# Replacing residues in an antibody against a restriction endonuclease

The target is a restriction endonuclease, or possibly one domain of it, from a bacterium of the Terrabacteria group. The binding site spans helices, strands and loops, mixing charged side chains with hydrophobic ones.

Target sequence: MKARHAPASNDFGADLILEGNERIVIQAKRYSSKEGIKAVQEIYSARGYYKAQTAWVITNNYFTSQAIKLAESTDIQLIDRNKLVDMILNSNNPK

Starting antibody Fv: VH: EVQLVQSGAEVKKPGASVKVSCKASGYTITNNYTYWVRQAPGQGLEWIGEIWAGFNSTNFNEKFKSRATLTVDTSTSTAYLELSSLRSEDTAVYYCARGNVWTYWGQGTLVTVSS VL: DIQMTQSPSSLSASVGDRVTITCKASQNIDDVVAWFQQKPGKAPKGLIYSTDVLRSGVPSRFSGSGSGTDFTLTISSLQPEDFATYYCQQYYRSPYTFGQGTKVEIK

The predicted pose of the binder on its target:
């Protein structure tokens, strides 16, 4: 799997594109407050534009209830601070 | 409509292994985590672990880490929990669940471990 | 690990009663609490997430409140179909944990 930054343009809503058997678009946010619905709307659009199979939003903070509601209906994975810590602590976590 | 349909009930002897399936429809199984929980008779719910095949991410409750294996077959949209070295206290209904807020649940699979 | 302690473990109530179930977390979990209803032989059914967000299709007599460590599920006017066991869950940080359950029985 190979990662690349999406273009610096703000019109397509993705920060990273992972290339492999599937294309994954990712938006990474670094805010002092909860991540709102806009990030989910942007990555939803980016999934279509980049013809990606998978879309997720990562934050070092938390998501608002409205962001969560939209992500649940659009099949977008949300990764908040605590989930991110879990992924880091358990990456390459064989049993 | 999102559905999770699990395999049928199993009866096992101590020391054996069991593999429970969870077939997903109405969504792409690689887009989110699949969670596994269990419920012993008359007891509460216990989280076993989670898998996100789209990112090769797994995480386990330490209690099960040495005995549990989580996999996903993307071609059949099916998640699997395998639990080895079974004991009588592993008798439970096993559930799969999905969603950022655990919205969707399978119907459960009863696994009975008896000598 | 985060412990979730429900009270009471069981209660008896009549149709029309106001029912309150509490759940206490052993440490701060912000608002990252869900409530589930379970009837015998069935999978848990989600009622509420994020402390107070009512799931689609769940009657408005169900509500949630709290923050930090103390959380409450309220049924404002108990109906016959509400006799079940209720669980709180923290999904704030792994290992994700559930309360021990509260059985609501007909009086």
């Amino acid at each position: 799997m190979k990662a690349r930054h999406a273009p610096a343009s703000n019109d397509f809503g993705a920060d990273l594109i992972l290339e492999g058997n599937e294309r994954i678009v990712i938006q990474a946010k670094r805010y002092s407050s909860k991540e709102g619905i806009k990030a989910v709307q942007e990555i939803y659009s980016a999934r279509g534009y980049y013809k990606a199979q998978t879309a997720w939003v990562i934050t070092n903070n938390y998501f608002t209830s409205q962001a969560i509601k939209l992500a649940e209906s659009t099949d977008i994975q949300l990764i908040d601070r605590n989930k991110l810590v879990d992924m880091i602590l358990n990456s390459n976590n064989p049993k | 409509e999102v559905q999770l349909v699990q395999s049928g009930a199993e009866v096992k002897k101590p020391g054996a292994s069991v593999k429970v399936s969870c077939k997903a429809s109405g969504y792409t199984i690689t887009n989110n985590y699949t969670y596994w929980v269990r419920q012993a008779p008359g007891q509460g719910l216990e989280w076993i672990g989670e898998i996100w095949a789209g990112f090769n991410s797994t995480n386990f409750n330490e209690k099960f880490k040495s005995r549990a294996t989580l996999t996903v077959d993307t071609s059949t949209s099916t998640a699997y929990l395998e639990l080895s070295s079974l004991r009588s206290e592993d008798t439970a209904v096993y559930y799969c669940a999905r969603g950022n807020v655990w919205t969707y649940w399978g119907q459960g699979t009863l696994v009975t471990v008896s000598s | 690990d985060i412990q979730m302690t429900q009270s009471p473990s069981s209660l008896s109530a009549s149709v029309g009663d106001r029912v309150t179930i509490t759940c206490k977390a052993s440490q701060n979990i912000d608002d990252v609490v869900a409530w589930f209803q379970q009837k015998p032989g069935k999978a848990p059914k989600g009622l509420i997430y994020s402390t107070d967000v009512l799931r689609s299709g769940v009657p408005s007599r169900f509500s949630g409140s709290g923050s930090g460590t103390d959380f409450t599920l309220t049924i404002s006017s108990l109906q016959p179909e509400d006799f079940a066991t209720y669980y709180c869950q923290q999904y704030y940080r792994s290992p994700y944990t559930f309360g021990q359950g509260t059985k609501v029985e007909i009086k």

All structures and binding outcomes here are computed rather than measured. Numbering is sequential along each chain. Antibody residues are labelled heavy or light, and all others belong to the target.

## Heavy p.Tyr27Ile and p.Thr28Ala

Heavy Tyr27 and Thr28, in CDR-H1, both graze the target's Asp75. Placed in the starting design, the replacements seem inconsequential for predicted binding, so it remains the running best. Heavy Ile27 packs against Asp75 and heavy Ala28 hydrogen-bonds to it through the backbone, but bonds to Gln77 and Asn82 disappear elsewhere, perhaps cancelling the gain.

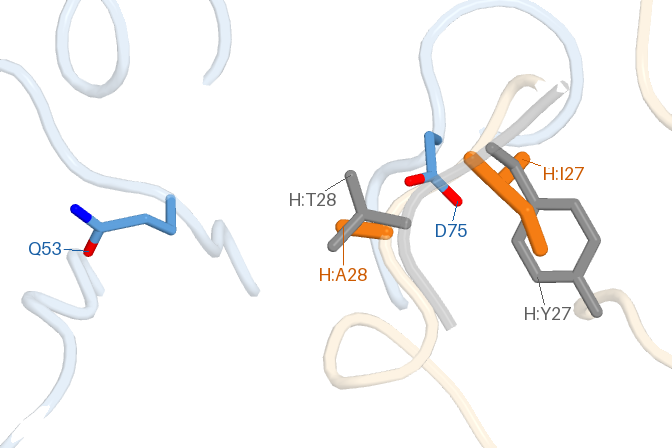
Heavy p.Tyr27Ile and p.Thr28Ala near Gln53 and Asp75, with old side chains gray, new ones orange and target residues blue. Only one of the repeated predictions is pictured each time, with dashes for its possible hydrogen bonds; the text counts only contacts that most of the models share.

## Heavy p.Ser57Leu and p.Trp102Asn

Heavy Ser57 in CDR-H2 brushes Met87, and heavy Trp102 in CDR-H3 brushes Glu72. Computationally, this mutant binds far worse than the running best. It has no reliable docked structure, and such faint original contacts don't explain why.

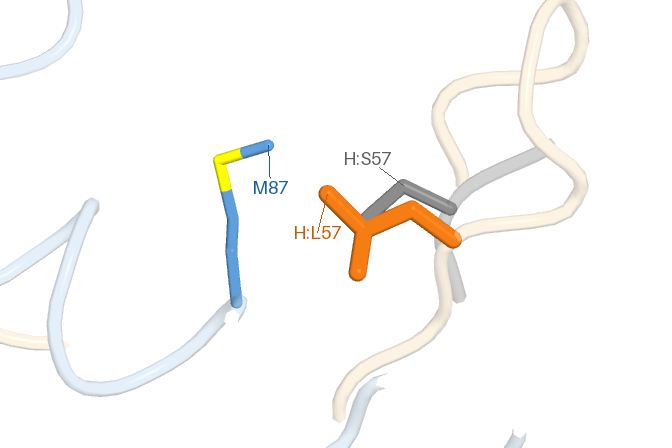
Heavy p.Ser57Leu near Met87, overlaid on the earlier design's pose.

## Heavy p.Asn32His and light p.Tyr92Trp

Heavy Asn32 hydrogen-bonds to Gln77, while the backbone of light Tyr92, in CDR-L3, bonds to Asn82. The replacements are predicted to make the antibody bind better, and both carry forward.

Heavy His32 now packs against Gln77. Light Trp92 keeps the backbone bond and reaches Tyr62, and light Asp30 gains a salt bridge to Lys34. The broader aromatic surface may help, though neither replacement is tested alone.

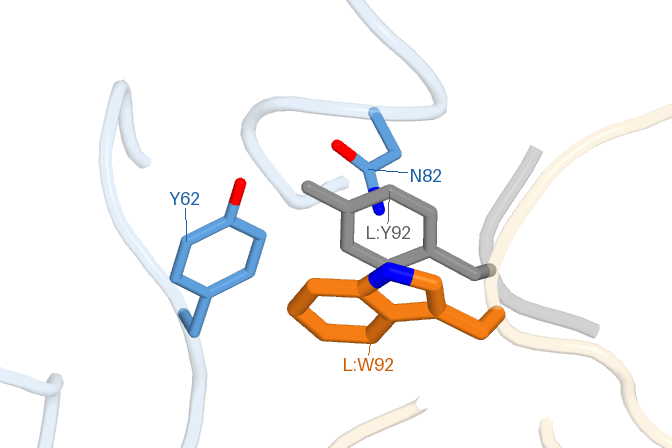
Light p.Tyr92Trp beside Tyr62 and Asn82.

## Light p.Ser50Leu and p.Ser94Thr

Light Ser50, in CDR-L2, skims Ser65 and Ile68, and light Ser94 hydrogen-bonds to Asp86. Predicted affinity declines from the running best. Light Thr94 keeps its bond and light Leu50 packs on Ser65 and Ile68, but light Tyr49 loses Ile68 and heavy Phe55 loses Trp56. The extra bulk may displace existing packing.

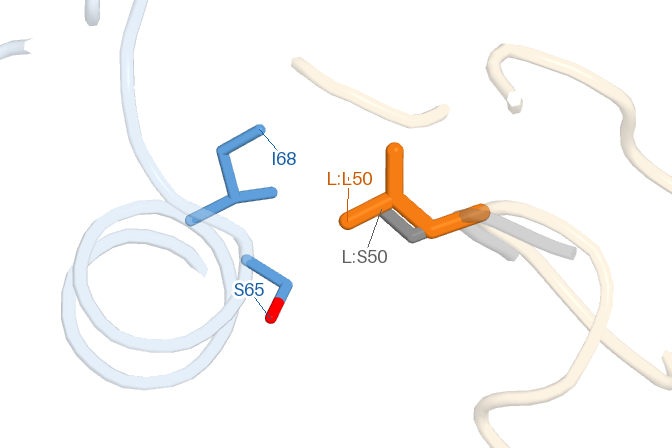
Light p.Ser50Leu beside Ser65 and Ile68.

## Heavy p.Tyr33Glu and p.Asn56Leu, light p.Trp92Lys

Heavy Tyr33 packs on Lys83 and bonds to Gln77 through its backbone. Heavy Asn56 has no stable contact, and light Trp92 touches Tyr62 and Asn82. Together, the replacements seem strongly unfavorable to modelled binding. No dependable pose emerges, plausibly because two packing rings give way to charges that are costly to bury.

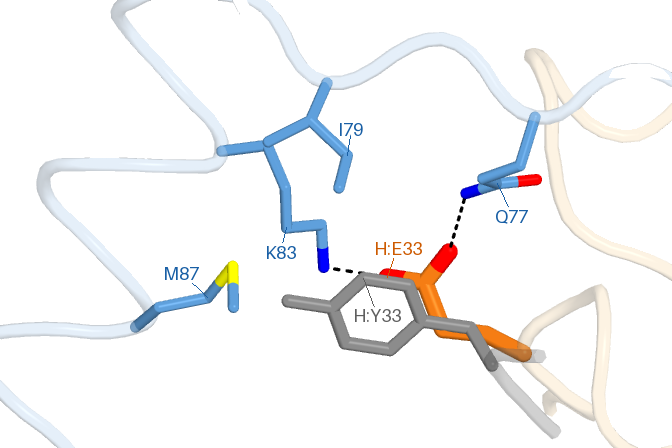
Heavy p.Tyr33Glu with Gln77, Ile79, Lys83 and Met87.

## Heavy p.Asn31Gly and p.Tyr33Phe

Heavy Asn31 lies against Ile24, Thr54 and Trp56, hydrogen-bonding to Thr54, Trp56 and Gln77. Heavy Tyr33 contacts Gln77 and Lys83. Computationally, the mutant binds better, becoming the running best.

Heavy Gly31 retains only a backbone bond to Trp56. Heavy Phe33 packs on Met87 as well as Lys83, and heavy Asn100 regains a bond to Gln77. A ring without a hydroxyl may suit the greasy methionine, or glycine may let the loop settle.

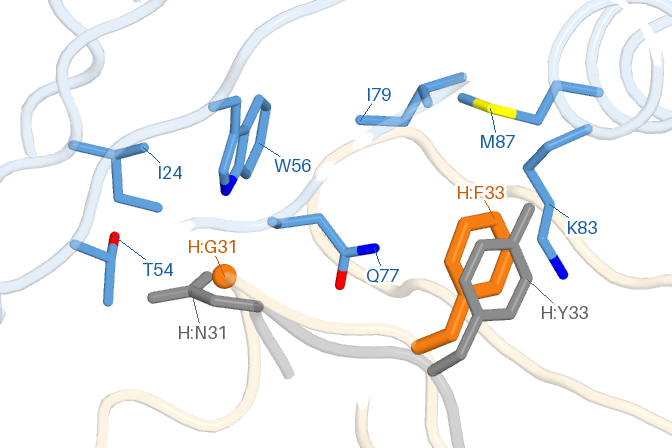
Heavy p.Asn31Gly and p.Tyr33Phe with Thr54, Trp56, Gln77, Lys83 and Met87.

## Heavy p.Thr30Ser and p.Thr103Ser

Heavy Thr30 grazes Trp56, and heavy Thr103 hydrogen-bonds to Glu72. The model has this mutant binding about the same, so it is set aside. Heavy Ser30 makes only faint contacts and heavy Ser103 keeps the bond, suggesting the lost methyl groups do little.

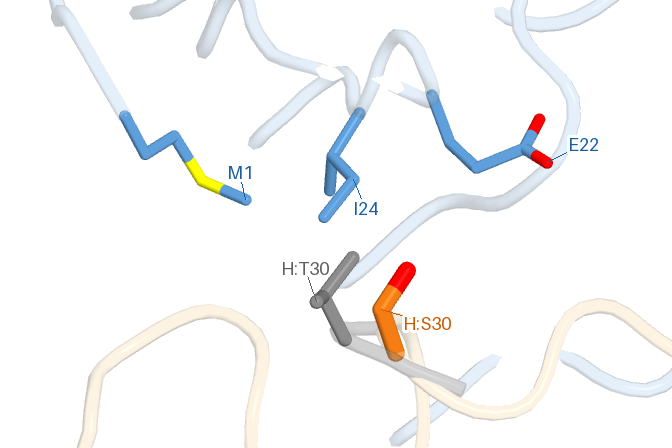
Heavy p.Thr30Ser near Met1, Glu22 and Ile24.

## Heavy p.Thr30Ser, p.Trp52Leu and p.Gly54Ala

Heavy Thr30 grazes Trp56. In CDR-H2, heavy Trp52 covers Trp56, Ile79 and Met87, while heavy Gly54 just reaches Met1. Predicted affinity improves, and all three replacements join the running best.

Heavy Leu52 keeps Trp56 and Met87, and heavy Ala54 packs on Met1 and Trp56. Heavy Ser30 and the heavy Gly31 backbone bond to Glu22, while heavy Tyr35 gains packing on Lys83. Trimming the tryptophan and adding a methyl nearby may seat both loops more snugly.

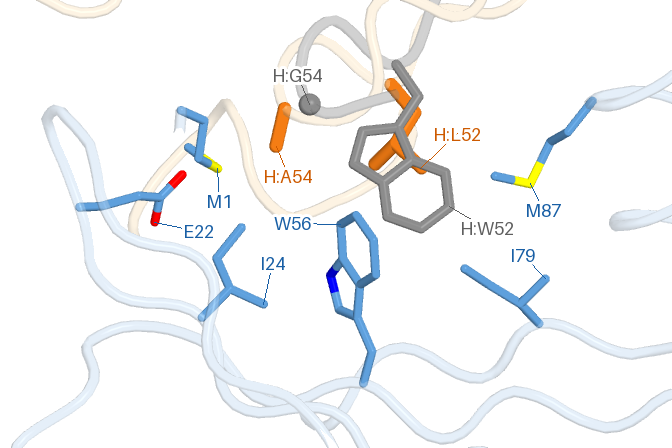
Heavy p.Trp52Leu and p.Gly54Ala with Met1, Trp56, Ile79 and Met87.

## Light p.Tyr49Phe and p.Val53Ser

Light Tyr49, a framework residue, skims Ile68 and Lys69, and light Val53 packs on Lys69. The pair seems inconsequential for predicted binding and is not kept. Light Phe49 packs on both helix residues as light Ser53 lets go of Lys69, apparently an even trade.

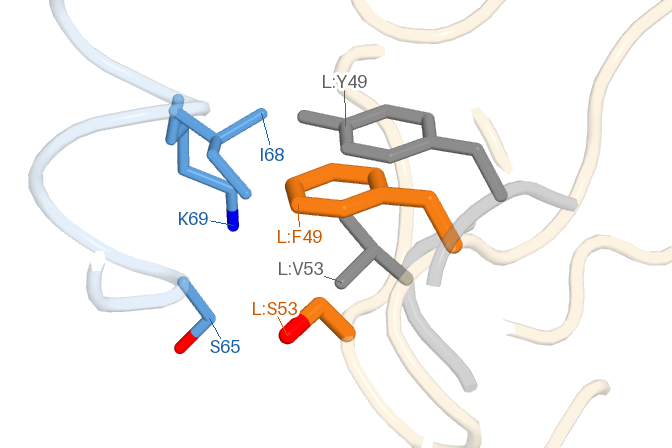
Light p.Tyr49Phe and p.Val53Ser near Ser65, Ile68 and Lys69.

## Heavy p.Ser30Thr and light p.Arg93Lys

Heavy Ser30 hydrogen-bonds to Glu22, and light Arg93 rests on Asn82. Computationally, the mutant binds comparably to the running best, which stands. Light Lys93 packs as arginine did. Heavy Thr30 loses the bond, but a new salt bridge from light Arg55 to Glu72 may compensate.

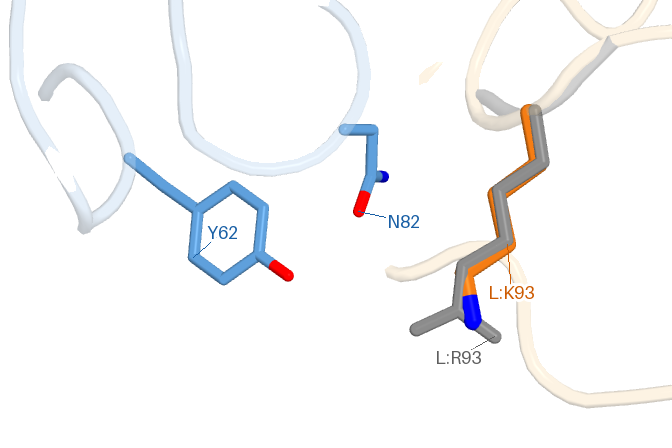
Light p.Arg93Lys near Tyr62 and Asn82.

## Heavy p.Tyr27Trp, p.Ser30Arg and p.Thr58Ser

Heavy Tyr27 grazes Asp75, heavy Ser30 bonds to Glu22, and the heavy Thr58 backbone bonds to Asn90. The replacements leave expected binding much the same and are dropped. Heavy Trp27 packs on Asp75, while heavy Ser58 loses its bond. Heavy Arg30 bonds to the backbone of Glu22 without forming a salt bridge, so its charge seems to add little.

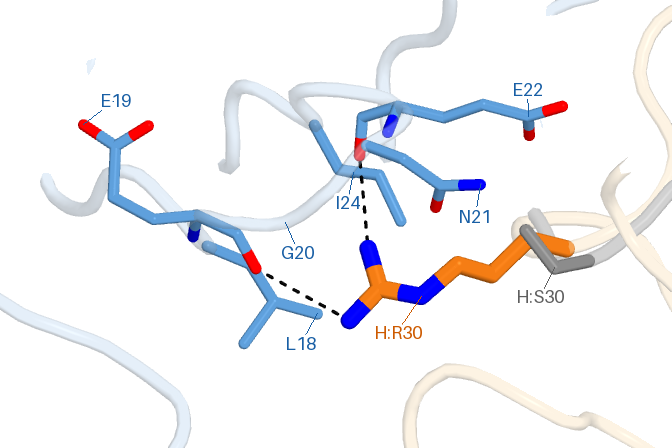
Heavy p.Ser30Arg near Asn21, Glu22 and Ile24.

## Heavy p.Phe33Tyr and p.Tyr35Leu, light p.Tyr96Leu

Heavy Phe33 packs on Gln77, Lys83 and Met87. Heavy Tyr35 and light Tyr96 both hydrogen-bond to Lys83. Predicted affinity falls far below the running best.

Neither leucine holds a target contact, and heavy Tyr33 and Leu52 both lose Met87. Leucine cannot hydrogen-bond through its side chain, so the likely cost is leaving the charged tip of Lys83 short of partners.

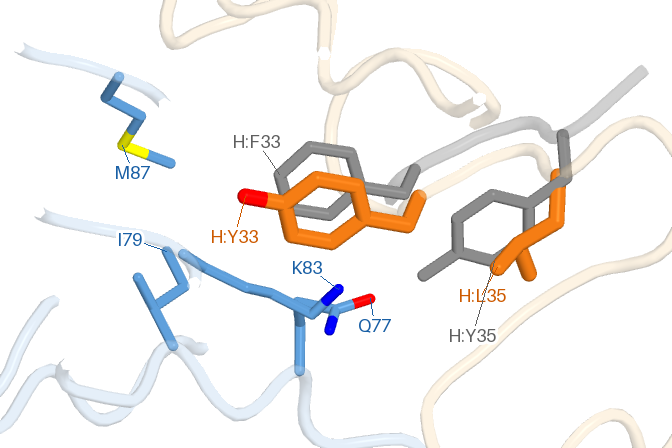
Heavy p.Phe33Tyr and p.Tyr35Leu with Gln77, Ile79, Lys83 and Met87.

## Heavy p.His32Phe and light p.Trp92Tyr

Heavy His32 now rests on Asp75, and light Trp92 contacts Tyr62 and Asn82. These replacements appear neutral for modelled binding and are not adopted. Heavy Phe32 spreads across Thr54, Asp75 and Gln77. Light Tyr92 keeps both contacts, so Tyr62 can be reached without tryptophan, although the salt bridge to Lys34 disappears.

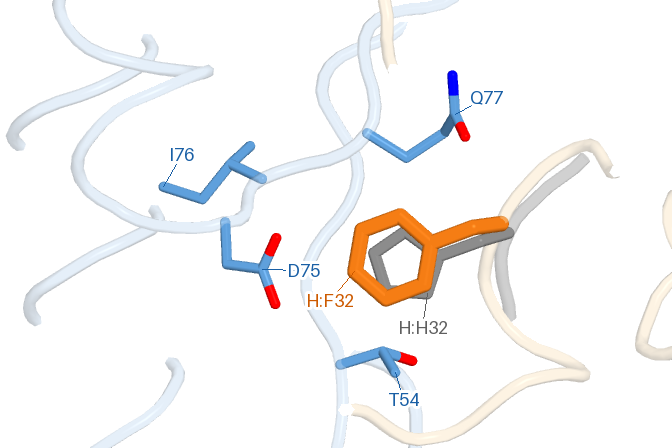
Heavy p.His32Phe with Thr54, Asp75, Ile76 and Gln77.

## Heavy p.Gly31Ala and p.Ala54Ser, light p.Ser50Pro

The heavy Gly31 backbone bonds to Glu22 and Trp56, heavy Ala54 packs on Met1 and Trp56, and light Ser50 skims Ile68. Computationally, this mutant binds worse than the running best.

Heavy Ala31 gains packing on Ile24 and Thr54, and light Pro50 on Ser65 and Ile68. However, both bonds to Glu22 vanish and heavy Ser54 loses Trp56. Crowding, or a polar group on a hydrophobic patch, could be responsible.

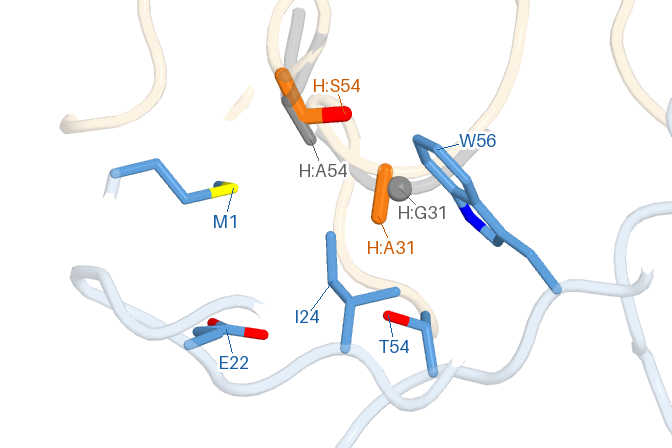
Heavy p.Gly31Ala and p.Ala54Ser with Met1, Glu22, Ile24, Thr54 and Trp56.

## Heavy p.Tyr35Thr and p.Arg98Lys

Heavy Tyr35 bonds to and packs on Lys83, while heavy Arg98 forms a salt bridge with Asp75. The mutant is predicted to bind about as well, leaving the running best unchanged. Heavy Lys98 preserves the bridge. Heavy Thr35 loses Lys83, so this tyrosine looks dispensable, at least with light Tyr96 present and CDR-H3 gaining contacts to Glu72.

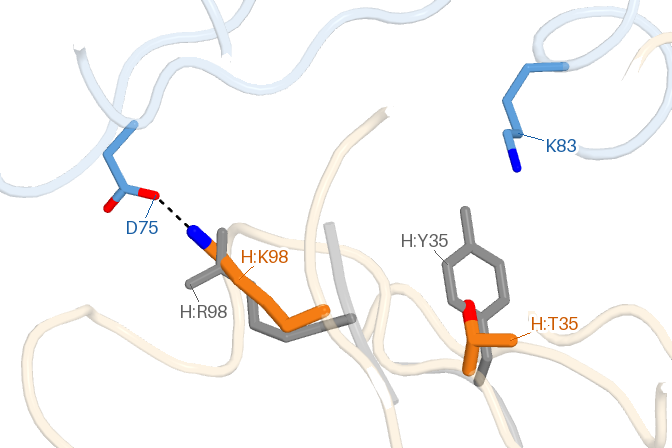
Heavy p.Tyr35Thr and p.Arg98Lys with Asp75 and Lys83.

## Heavy p.Leu52Tyr, light p.Arg93Lys and p.Tyr96Thr

Heavy Leu52 packs on Trp56 and Met87, light Arg93 rests on Asn82, and light Tyr96 bonds to Lys83. Predicted affinity declines from the running best.

Heavy Tyr52 adds a bond to Trp56 and light Lys93 keeps its packing, but the Glu22 bonds go. Light Thr96 no longer reaches Lys83, and heavy Tyr35 loses its bond there too. Both mutants lacking light Tyr96 fare poorly, which suggests it matters, although neither isolates it.

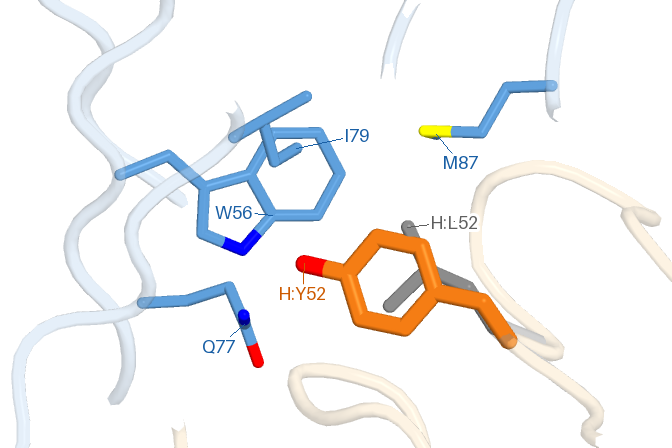
Heavy p.Leu52Tyr with Trp56, Gln77, Ile79 and Met87.

## The overall best design

The best design carries heavy p.Thr30Ser, p.Asn31Gly, p.Asn32His, p.Tyr33Phe, p.Trp52Leu and p.Gly54Ala, plus light p.Tyr92Trp. It is predicted to bind far better than the start, with a confidently modelled interface.

Final sequence: VH: EVQLVQSGAEVKKPGASVKVSCKASGYTISGHFTYWVRQAPGQGLEWIGEILAAFNSTNFNEKFKSRATLTVDTSTSTAYLELSSLRSEDTAVYYCARGNVWTYWGQGTLVTVSS VL: DIQMTQSPSSLSASVGDRVTITCKASQNIDDVVAWFQQKPGKAPKGLIYSTDVLRSGVPSRFSGSGSGTDFTLTISSLQPEDFATYYCQQYWRSPYTFGQGTKVEIK

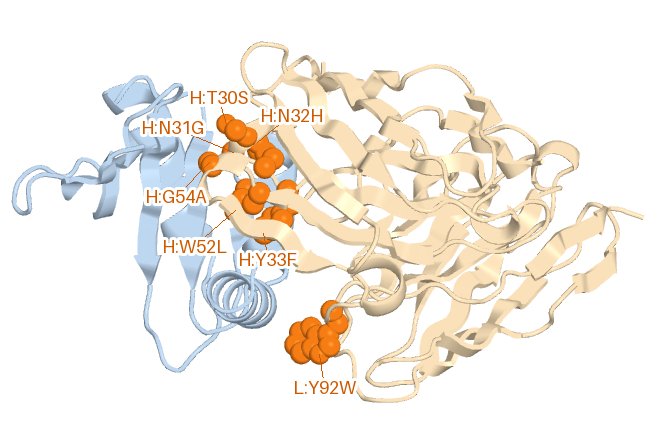
The final complex, with the target pale blue, the antibody pale orange and side chains differing from the start as orange spheres.

## What this target wants

The predictions favor surrounding the target's Lys83 with an acid at heavy 50, a tyrosine hydroxyl at light 96 and a phenyl ring at heavy 33. The hydrophobic patch of Met1, Trp56 and Met87 suits leucine at heavy 52 and alanine at heavy 54, with glycine at heavy 31 alongside.

Polar contacts complete the interface. Asp75 takes either positive side chain at heavy 98, Glu72 and Asp86 take small hydroxyls at heavy 103 and light 94, and heavy Asn100 bonds along the strand around Gln77. Rings fit at heavy 32 and light 92, while heavy 27 and 30 tolerate variety.

Since replacements always come in groups, the cautions are inferences. The predictions discourage charges at heavy 33 and light 92, shortening light Tyr96, enlarging light Ser50, and combining heavy p.Ser57Leu with p.Trp102Asn. Extra packing at one position is a poor guide when neighboring contacts are lost to make room for it.